# Tuning a minibinder against a SocA-like Panacea domain protein

The target is an antitoxin SocA-like Panacea domain-containing protein from Hyphomicrobiales. The site combines a helical stretch with neighbouring loops, and the binder is a helical miniprotein of 86 residues.

Target sequence: MAITLAQATNHLIEVSNKTVVALTASRVVYFAHMLHMGETEGGLLVSDRFFAMPTGPGTPEMQLQLSKRGQAPLRYPFAAAPFKIGREGDAIAKAWSIMKDMSPERIIHEVQREKTAFARTYERNRVAAMSDRSIMEEFLFLHDDS

Starting binder: NEKQIMKDLKELYSEAKTVFKKMKSGKLKDLKKIKKLIKKFSDAFDKLIKAVKRSGSESDPIEQLKAEIAAIIELIEAEVEEMENQ

This is the structural model for those sequences.
């Protein structure tokens, strides 16, 4: 059911029509993961553990791959097994539809602001794992008046 | 073999931190040398990530150290970009 961060990023590259850049992609995939977890009451979109990294939510393995791409739009997929597009692919497409017209600064704000799992985890510039509980709390806060 | 993986990760982290500290203090400014070090660190990190997966050594301390190494490499790369834009 869950997919890797590389698989999720590859689908986002396709959904964005190869316009997304590396750091934006990481944040959009995290946003999809948070929404998916909340909407499925704990289901994982991405199987990798997210960490609060200096640049935002990310994973150690994917940060290596993203750093090799620079700031240009992502033109080519990362090495990953293909997956059948379904619920996980829909979650990624949904997150992109929400964020595609946001400025980079607005996207950073949405995933790193007060009351997010990132903000609660990334204290005093310390890298740490973002817990499923904190991610769920972020979702619930975002949808408090729903 | 988890002990050897942890030792290698700690050595990589220590080397990367030293490079970052020298860059921040101004003691290391040679962009060509720094870019070679970034490639060295990235290649070593990739090897160690694969070793962790093959050995099943995905303990919390190892995962935390992996994240710290990725973060310091990221910080070095950001510092290089800032230096290139001056």
């Amino acid at each position: 059911m869950a997919i890797t961060l590389a698989q999720a990023t590859n689908h986002l590259i396709e959904v964005s029509n190869k316009t997304v850049v590396a750091l934006t992609a990481s944040r959009v995939v995290y946003f999809a993961h948070m929404l998916h977890m909340g909407e499925t009451e704990g289901g994982l979109l991405v199987s990798d553990r997210f960490f609060a990294m200096p640049t935002g939510p990310g994973t150690p393995e994917m940060q290596l791959q993203l750093s090799k791409r620079g700031q240009a739009p992502l033109r080519y997929p990362f090495a990953a097994a293909p997956f059948k597009i379904g619920r996980e692919g829909d979650a990624i497409a949904k997150a992109w539809s929400i964020m595609k017209d946001m400025s980079p600064e607005r996207i950073i704000h949405e995933v790193q602001r007060e009351k997010t799992a990132f903000a609660r985890t990334y204290e005093r510039n310390r890298v740490a794992a973002m817990s499923d509980r904190s991610i769920m709390e972020e979702f619930l806060f975002l949808h408090d008046d729903s | 073999n988890e002990k050897q993986i942890m030792k290698d990760l700690k050595e990589l982290y220590s080397e990367a931190k030293t490079v970052f500290k020298k860059m921040k203090s101004g003691k290391l400014k040679d962009l060509k040398k720094i870019k070679k070090l970034i490639k060295k660190f990235s290649d070593a990190f990739d090897k160690l990530i694969k070793a962790v997966k093959r050995s099943g050594s995905e303990s919390d301390p190892i995962e935390q150290l992996k994240a710290e190494i990725a973060a310091i490499i990221e910080l070095i790369e950001a510092e290089v970009e800032e230096m290139e834009n001056q």

Initially, the binder's helix 2 lies against target Glu61 and Leu64, while helix 3 crosses target Pro60 and loop residues including Phe51, Pro54, Thr55 and Val127.

Every structure and outcome here is computed, and none is measured. Each variant is compared with its parent, the best design so far.

## A67I/E74P

What happens when Ala67 becomes isoleucine and Glu74 becomes proline in the binder's helix 3?

Result: Predicted binding is far weaker, so the parent stays. Ala67 rests against target Phe51 and Glu74 hydrogen-bonds to target Thr55, but the variant cannot be placed reliably. Proline cannot make that bond and may distort the helix, while isoleucine adds bulk; either could be responsible.

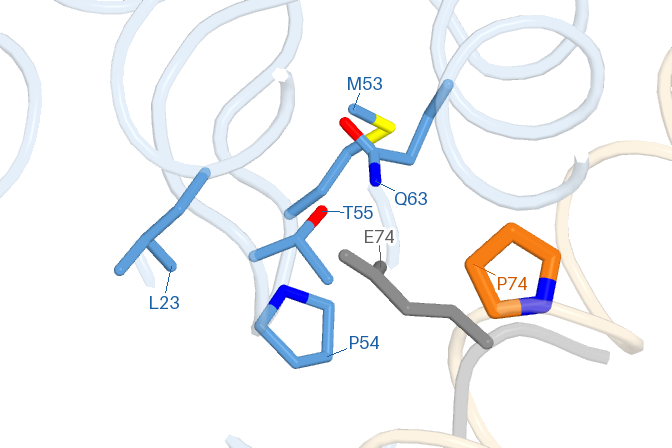
E74P near target Pro54, Thr55 and Gln63, with the old side chain gray, the new one orange and target residues blue. Only one of the repeated predictions is pictured each time, with dashes for its possible hydrogen bonds; some don't hold up in repeat predictions, and the text doesn't count them.

## A70I/E77A

How does the binder fare with isoleucine for Ala70 and alanine for Glu77, both in helix 3?

Result: The predicted effect is strongly negative, and neither replacement is kept. In the parent, Ala70 sits against target Pro60 and Glu77 only grazes target Ser67. No dependable arrangement emerges for the variant, possibly because branched isoleucine needs more room than alanine.

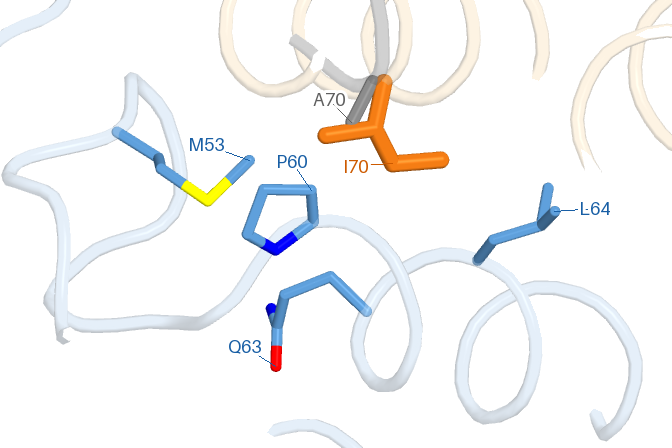
A70I beside target Met53, Pro60, Gln63 and Leu64.

## D46E/A78D

What follows from lengthening binder Asp46 to glutamate in helix 2 and turning Ala78 into aspartate in helix 3?

Result: Predicted binding is about the same, and the parent stays. Glu46 retains contact with target Leu64 and gains a salt bridge to target Lys68. Asp78 brushes target Thr55, where alanine has no lasting partner. However, binder Lys53 loses its salt bridge to target Glu61, which the like-charged binder Glu63 now approaches. These changes may cancel.

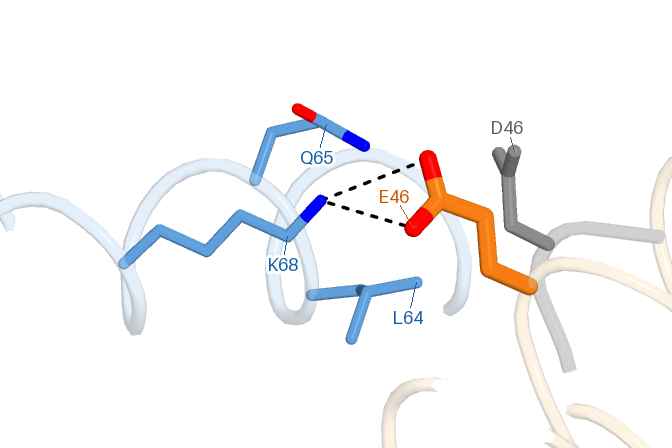
D46E with target Leu64, Gln65 and Lys68.

## K66W/A67T

What do tryptophan for Lys66 and threonine for Ala67 do in the binder's helix 3?

Result: The modelled interface deteriorates sharply, and the pair is dropped. The original residues meet target Pro60 and Phe51, respectively, whereas the variant has no trustworthy placement. A large ring or a branched side chain could crowd this surface.

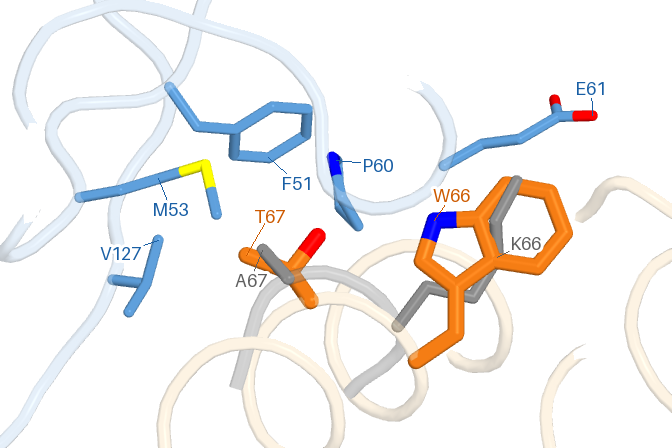
K66W/A67T among target Phe51, Met53, Pro60, Glu61 and Val127.

## E81S

What happens if binder Glu81, late in helix 3, shrinks to serine?

Result: The predicted effect is essentially neutral, so Glu81 remains. Its hydrogen bond to target Gln71 disappears, and serine finds no consistent partner. That bond probably contributes little, as is common where water competes for polar groups.

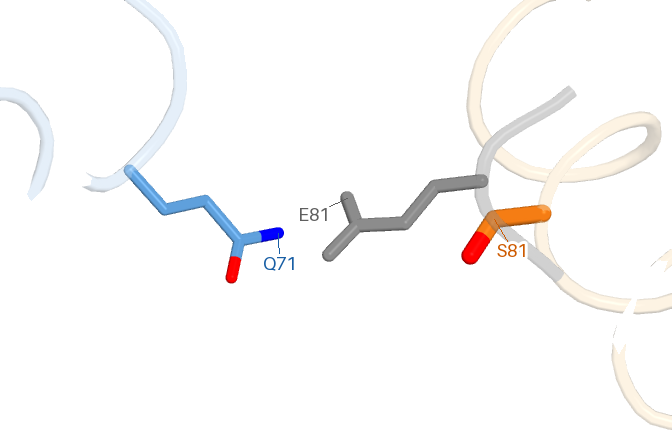
E81S and target Gln71.

## A70S/L75D

How does the binder respond when Ala70 becomes serine and Leu75 becomes aspartate in helix 3?

Result: This variant is predicted to bind far worse and is set aside. Ser70 preserves alanine's contact with target Pro60, but Asp75 merely skims target Pro54, against which leucine nestles. Binder Phe45 also loses target Leu64. Placing a charge beside a nonpolar ring is a plausible cause, though serine may contribute.

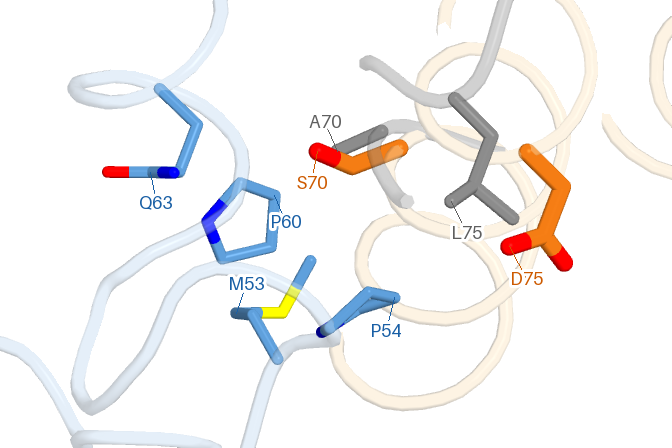
A70S/L75D near target Met53, Pro54, Pro60 and Gln63.

## A71L

What does leucine do in place of binder Ala71, midway along helix 3?

Result: The modelled interaction gets much weaker, so alanine stays. Ala71 lies against target Pro54, and with leucine there is no convincing complex. Both side chains are nonpolar, so this lone replacement suggests a limit on size.

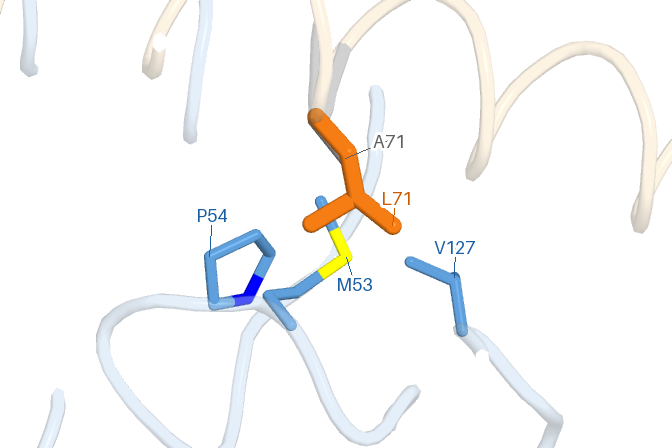
A71L superimposed on the parent's pose, with target Met53, Pro54 and Val127.

## K66L

What does leucine do in place of binder Lys66, earlier in helix 3?

Result: The modelled interaction gets stronger, and this variant becomes the parent. Like lysine, Leu66 contacts target Pro60, but an uncharged hydrocarbon probably suits that ring better. Elsewhere, binder Glu63 gains a salt bridge to target Arg49, and binder Glu74 gains a hydrogen bond to the backbone of target Thr55.

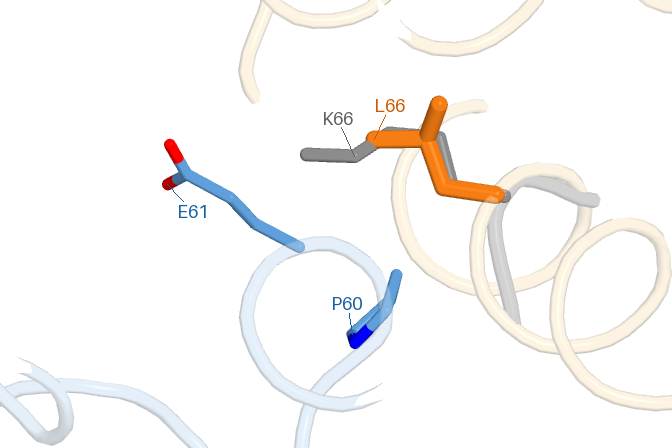
K66L beside target Pro60 and Glu61.

## A70Q/E74L

What comes of glutamine for Ala70 and leucine for Glu74 in the binder's helix 3?

Result: Predicted binding is much weaker, and the parent is retained. Ala70 contacts target Pro60, while Glu74 hydrogen-bonds to target Thr55 and Gln63. The variant's position is uncertain. Leucine's side chain cannot supply those bonds, and glutamine may be too large for alanine's space.

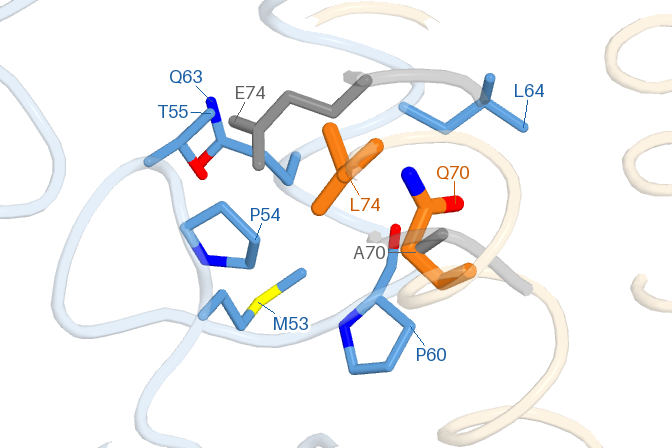
A70Q/E74L with target Pro54, Thr55, Pro60 and Gln63.

## S42W/A71L

How does the binder fare with tryptophan for Ser42 in helix 2 and leucine for Ala71 in helix 3?

Result: The predicted effect is strongly negative, so both are discarded. In the parent, Ser42 grazes target Leu64 and Ala71 fits against target Pro54 and Val127. The variant yields no reliable complex. Since A71L alone behaves similarly, this says little about tryptophan.

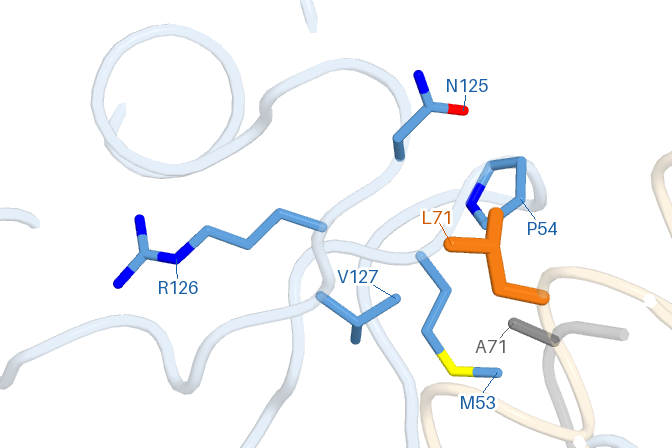
A71L amid target Met53, Pro54, Asn125, Arg126 and Val127.

## D60P/A67L

What happens when Asp60 becomes proline and Ala67 becomes leucine in the binder's helix 3?

Result: The modelled interface deteriorates greatly, leaving the parent in place. Asp60 forms a salt bridge with target Arg49 and Ala67 meets target Phe51, but the variant cannot be positioned with confidence. Lost charge pairing, backbone strain or leucine's bulk could each matter.

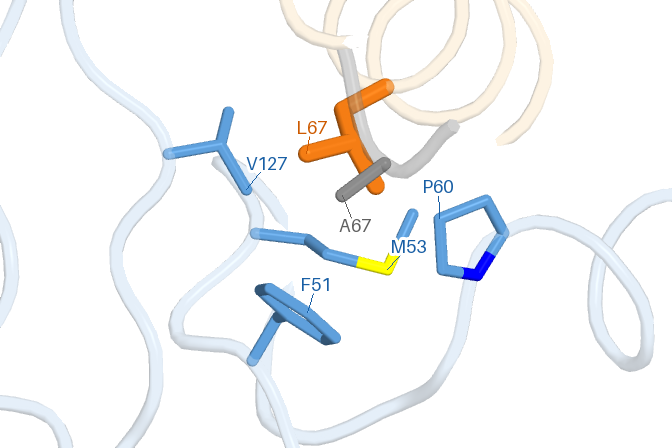
A67L near target Phe51, Met53, Pro60 and Val127.

## E74L/E81K

What if two glutamates in the binder's helix 3 change, Glu74 to leucine and Glu81 to lysine?

Result: The variant is predicted to bind far worse and is not kept. The binder sits differently, with Leu74 against target Phe51, Pro60 and Val127 instead of glutamate's partners, Thr55 and Gln63. Lys81 loses an already faint contact with target Gln71. The shift suggests that hydrogen bonds from position 74 help align the helix, although the replacements are not separated.

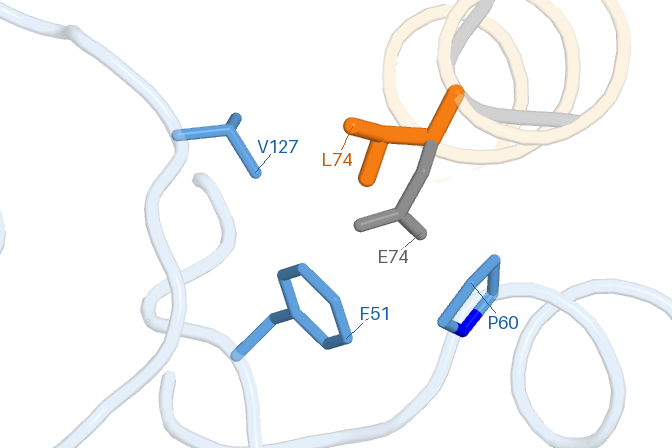
E74L with target Phe51, Pro60 and Val127, the parent overlaid on the variant's pose.

## A67Q

What follows from glutamine in place of Ala67 in the binder's helix 3?

Result: Predicted binding is far weaker, and Ala67 stays. Its contact with target Phe51 gives way to an uncertain arrangement. Together with the variants carrying isoleucine, threonine or leucine here, this single replacement suggests room for little more than a methyl group.

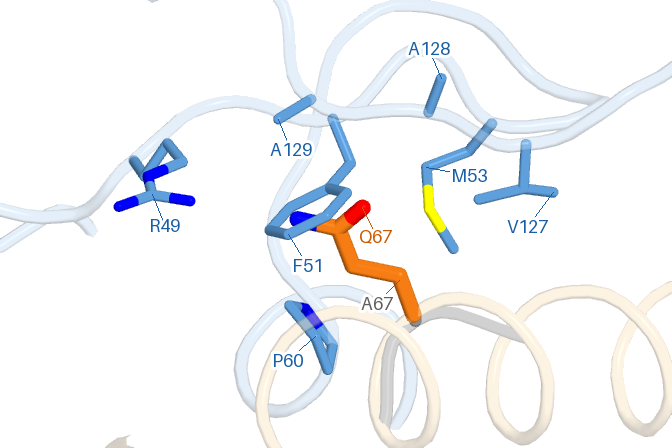
A67Q overlaid on the parent's pose, near target Arg49, Phe51, Met53, Pro60 and Val127.

## K50Q/E74Q

How does the binder respond to glutamine at both Lys50 in helix 2 and Glu74 in helix 3?

Result: The modelled interface improves, and both replacements pass into the parent. Gln50 hydrogen-bonds to target Glu61, whereas lysine has no regular partner. Gln74 keeps the bonds to target Thr55 and its backbone, loses the one to target Gln63, and now leans on target Pro54. A neutral amide may suit this partly nonpolar spot, but either replacement could account for the gain.

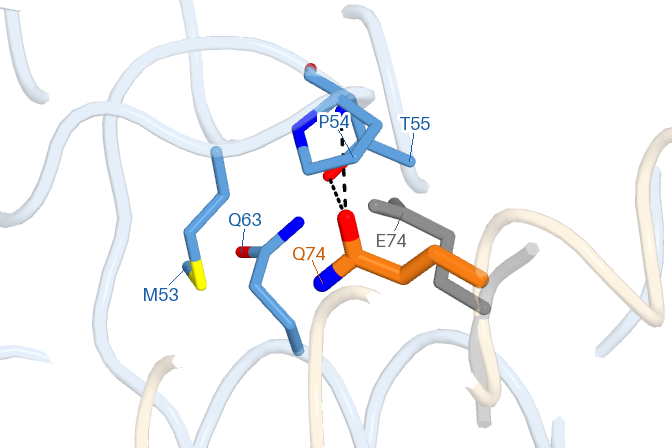
E74Q beside target Met53, Pro54, Thr55 and Gln63.

## M23I/S42K

What comes of isoleucine for binder Met23 in helix 1 and lysine for Ser42 in helix 2?

Result: The predicted effect is positive, making this variant the parent. Where serine only brushes target Leu64, Lys42 lies against it and hydrogen-bonds to target Ser67. Lysine's long hydrocarbon stem and polar tip seem suited to both roles. Neither residue at position 23 steadily contacts the target, though an effect through the binder's fold remains possible.

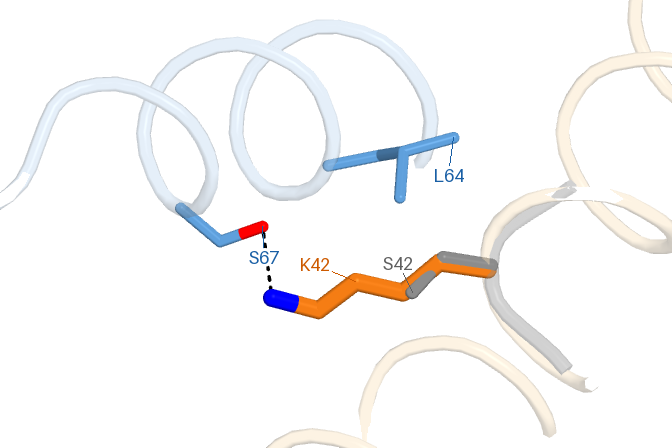
S42K with target Leu64 and Ser67.

## Q50N

What happens if binder Gln50 in helix 2 shortens to asparagine?

Result: Predicted binding is practically unchanged, so Gln50 stays. The shorter amide loses the hydrogen bond to target Glu61, while binder Asp46 gains one to target Gln65. Either these balance, or the lost bond matters little.

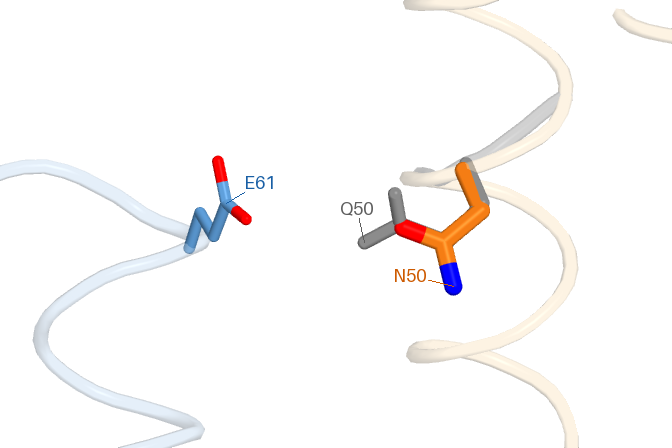
Q50N and target Glu61.

## What this target wants from a binder

The best design carries M23I/S42K/K50Q/K66L/E74Q. It is predicted to bind far better than the starting binder, and its interface is modelled with confidence.

Final binder: NEKQIMKDLKELYSEAKTVFKKIKSGKLKDLKKIKKLIKKFKDAFDKLIQAVKRSGSESDPIEQLLAEIAAIIQLIEAEVEEMENQ

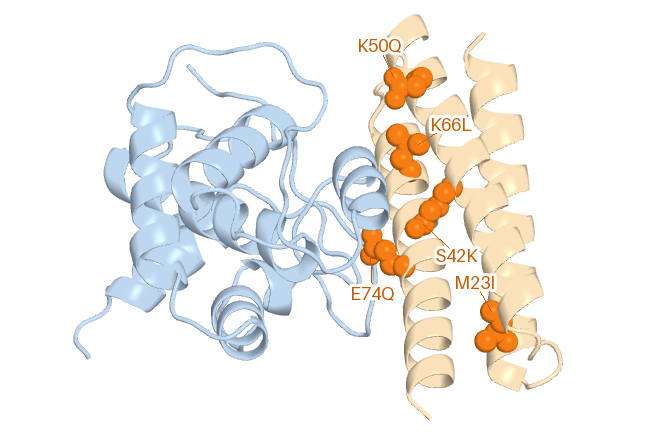
The whole final complex, with the target pale blue, the binder pale orange and side chains that differ from the start as orange spheres.

Along the binder's helix 3, the predictions favor alanine at positions 67, 70 and 71, facing target Phe51, Pro60 and Pro54. Single replacements support this at 67 and 71, while the evidence at 70 comes only from pairs. Leucines at binder positions 66 and 75 flank this patch and cover the same prolines. Position 74 appears to need a side chain that hydrogen-bonds to target Thr55, as glutamate and glutamine both do.

On helix 2, the favored design surrounds target Leu64 with binder Lys42, Phe45 and Asp46, and meets target Glu61 with binder Ile49, Gln50 and Lys53. Complementary charges complete the interface: binder Asp60 and Glu63 pair with target Arg49, and binder Asp46 with target Lys68. Binder positions 46, 50, 78 and 81 appear more tolerant.

The predictions argue against enlarging the central alanines and, on the evidence of paired replacements, against aspartate at binder position 75 or leucine or proline at 74.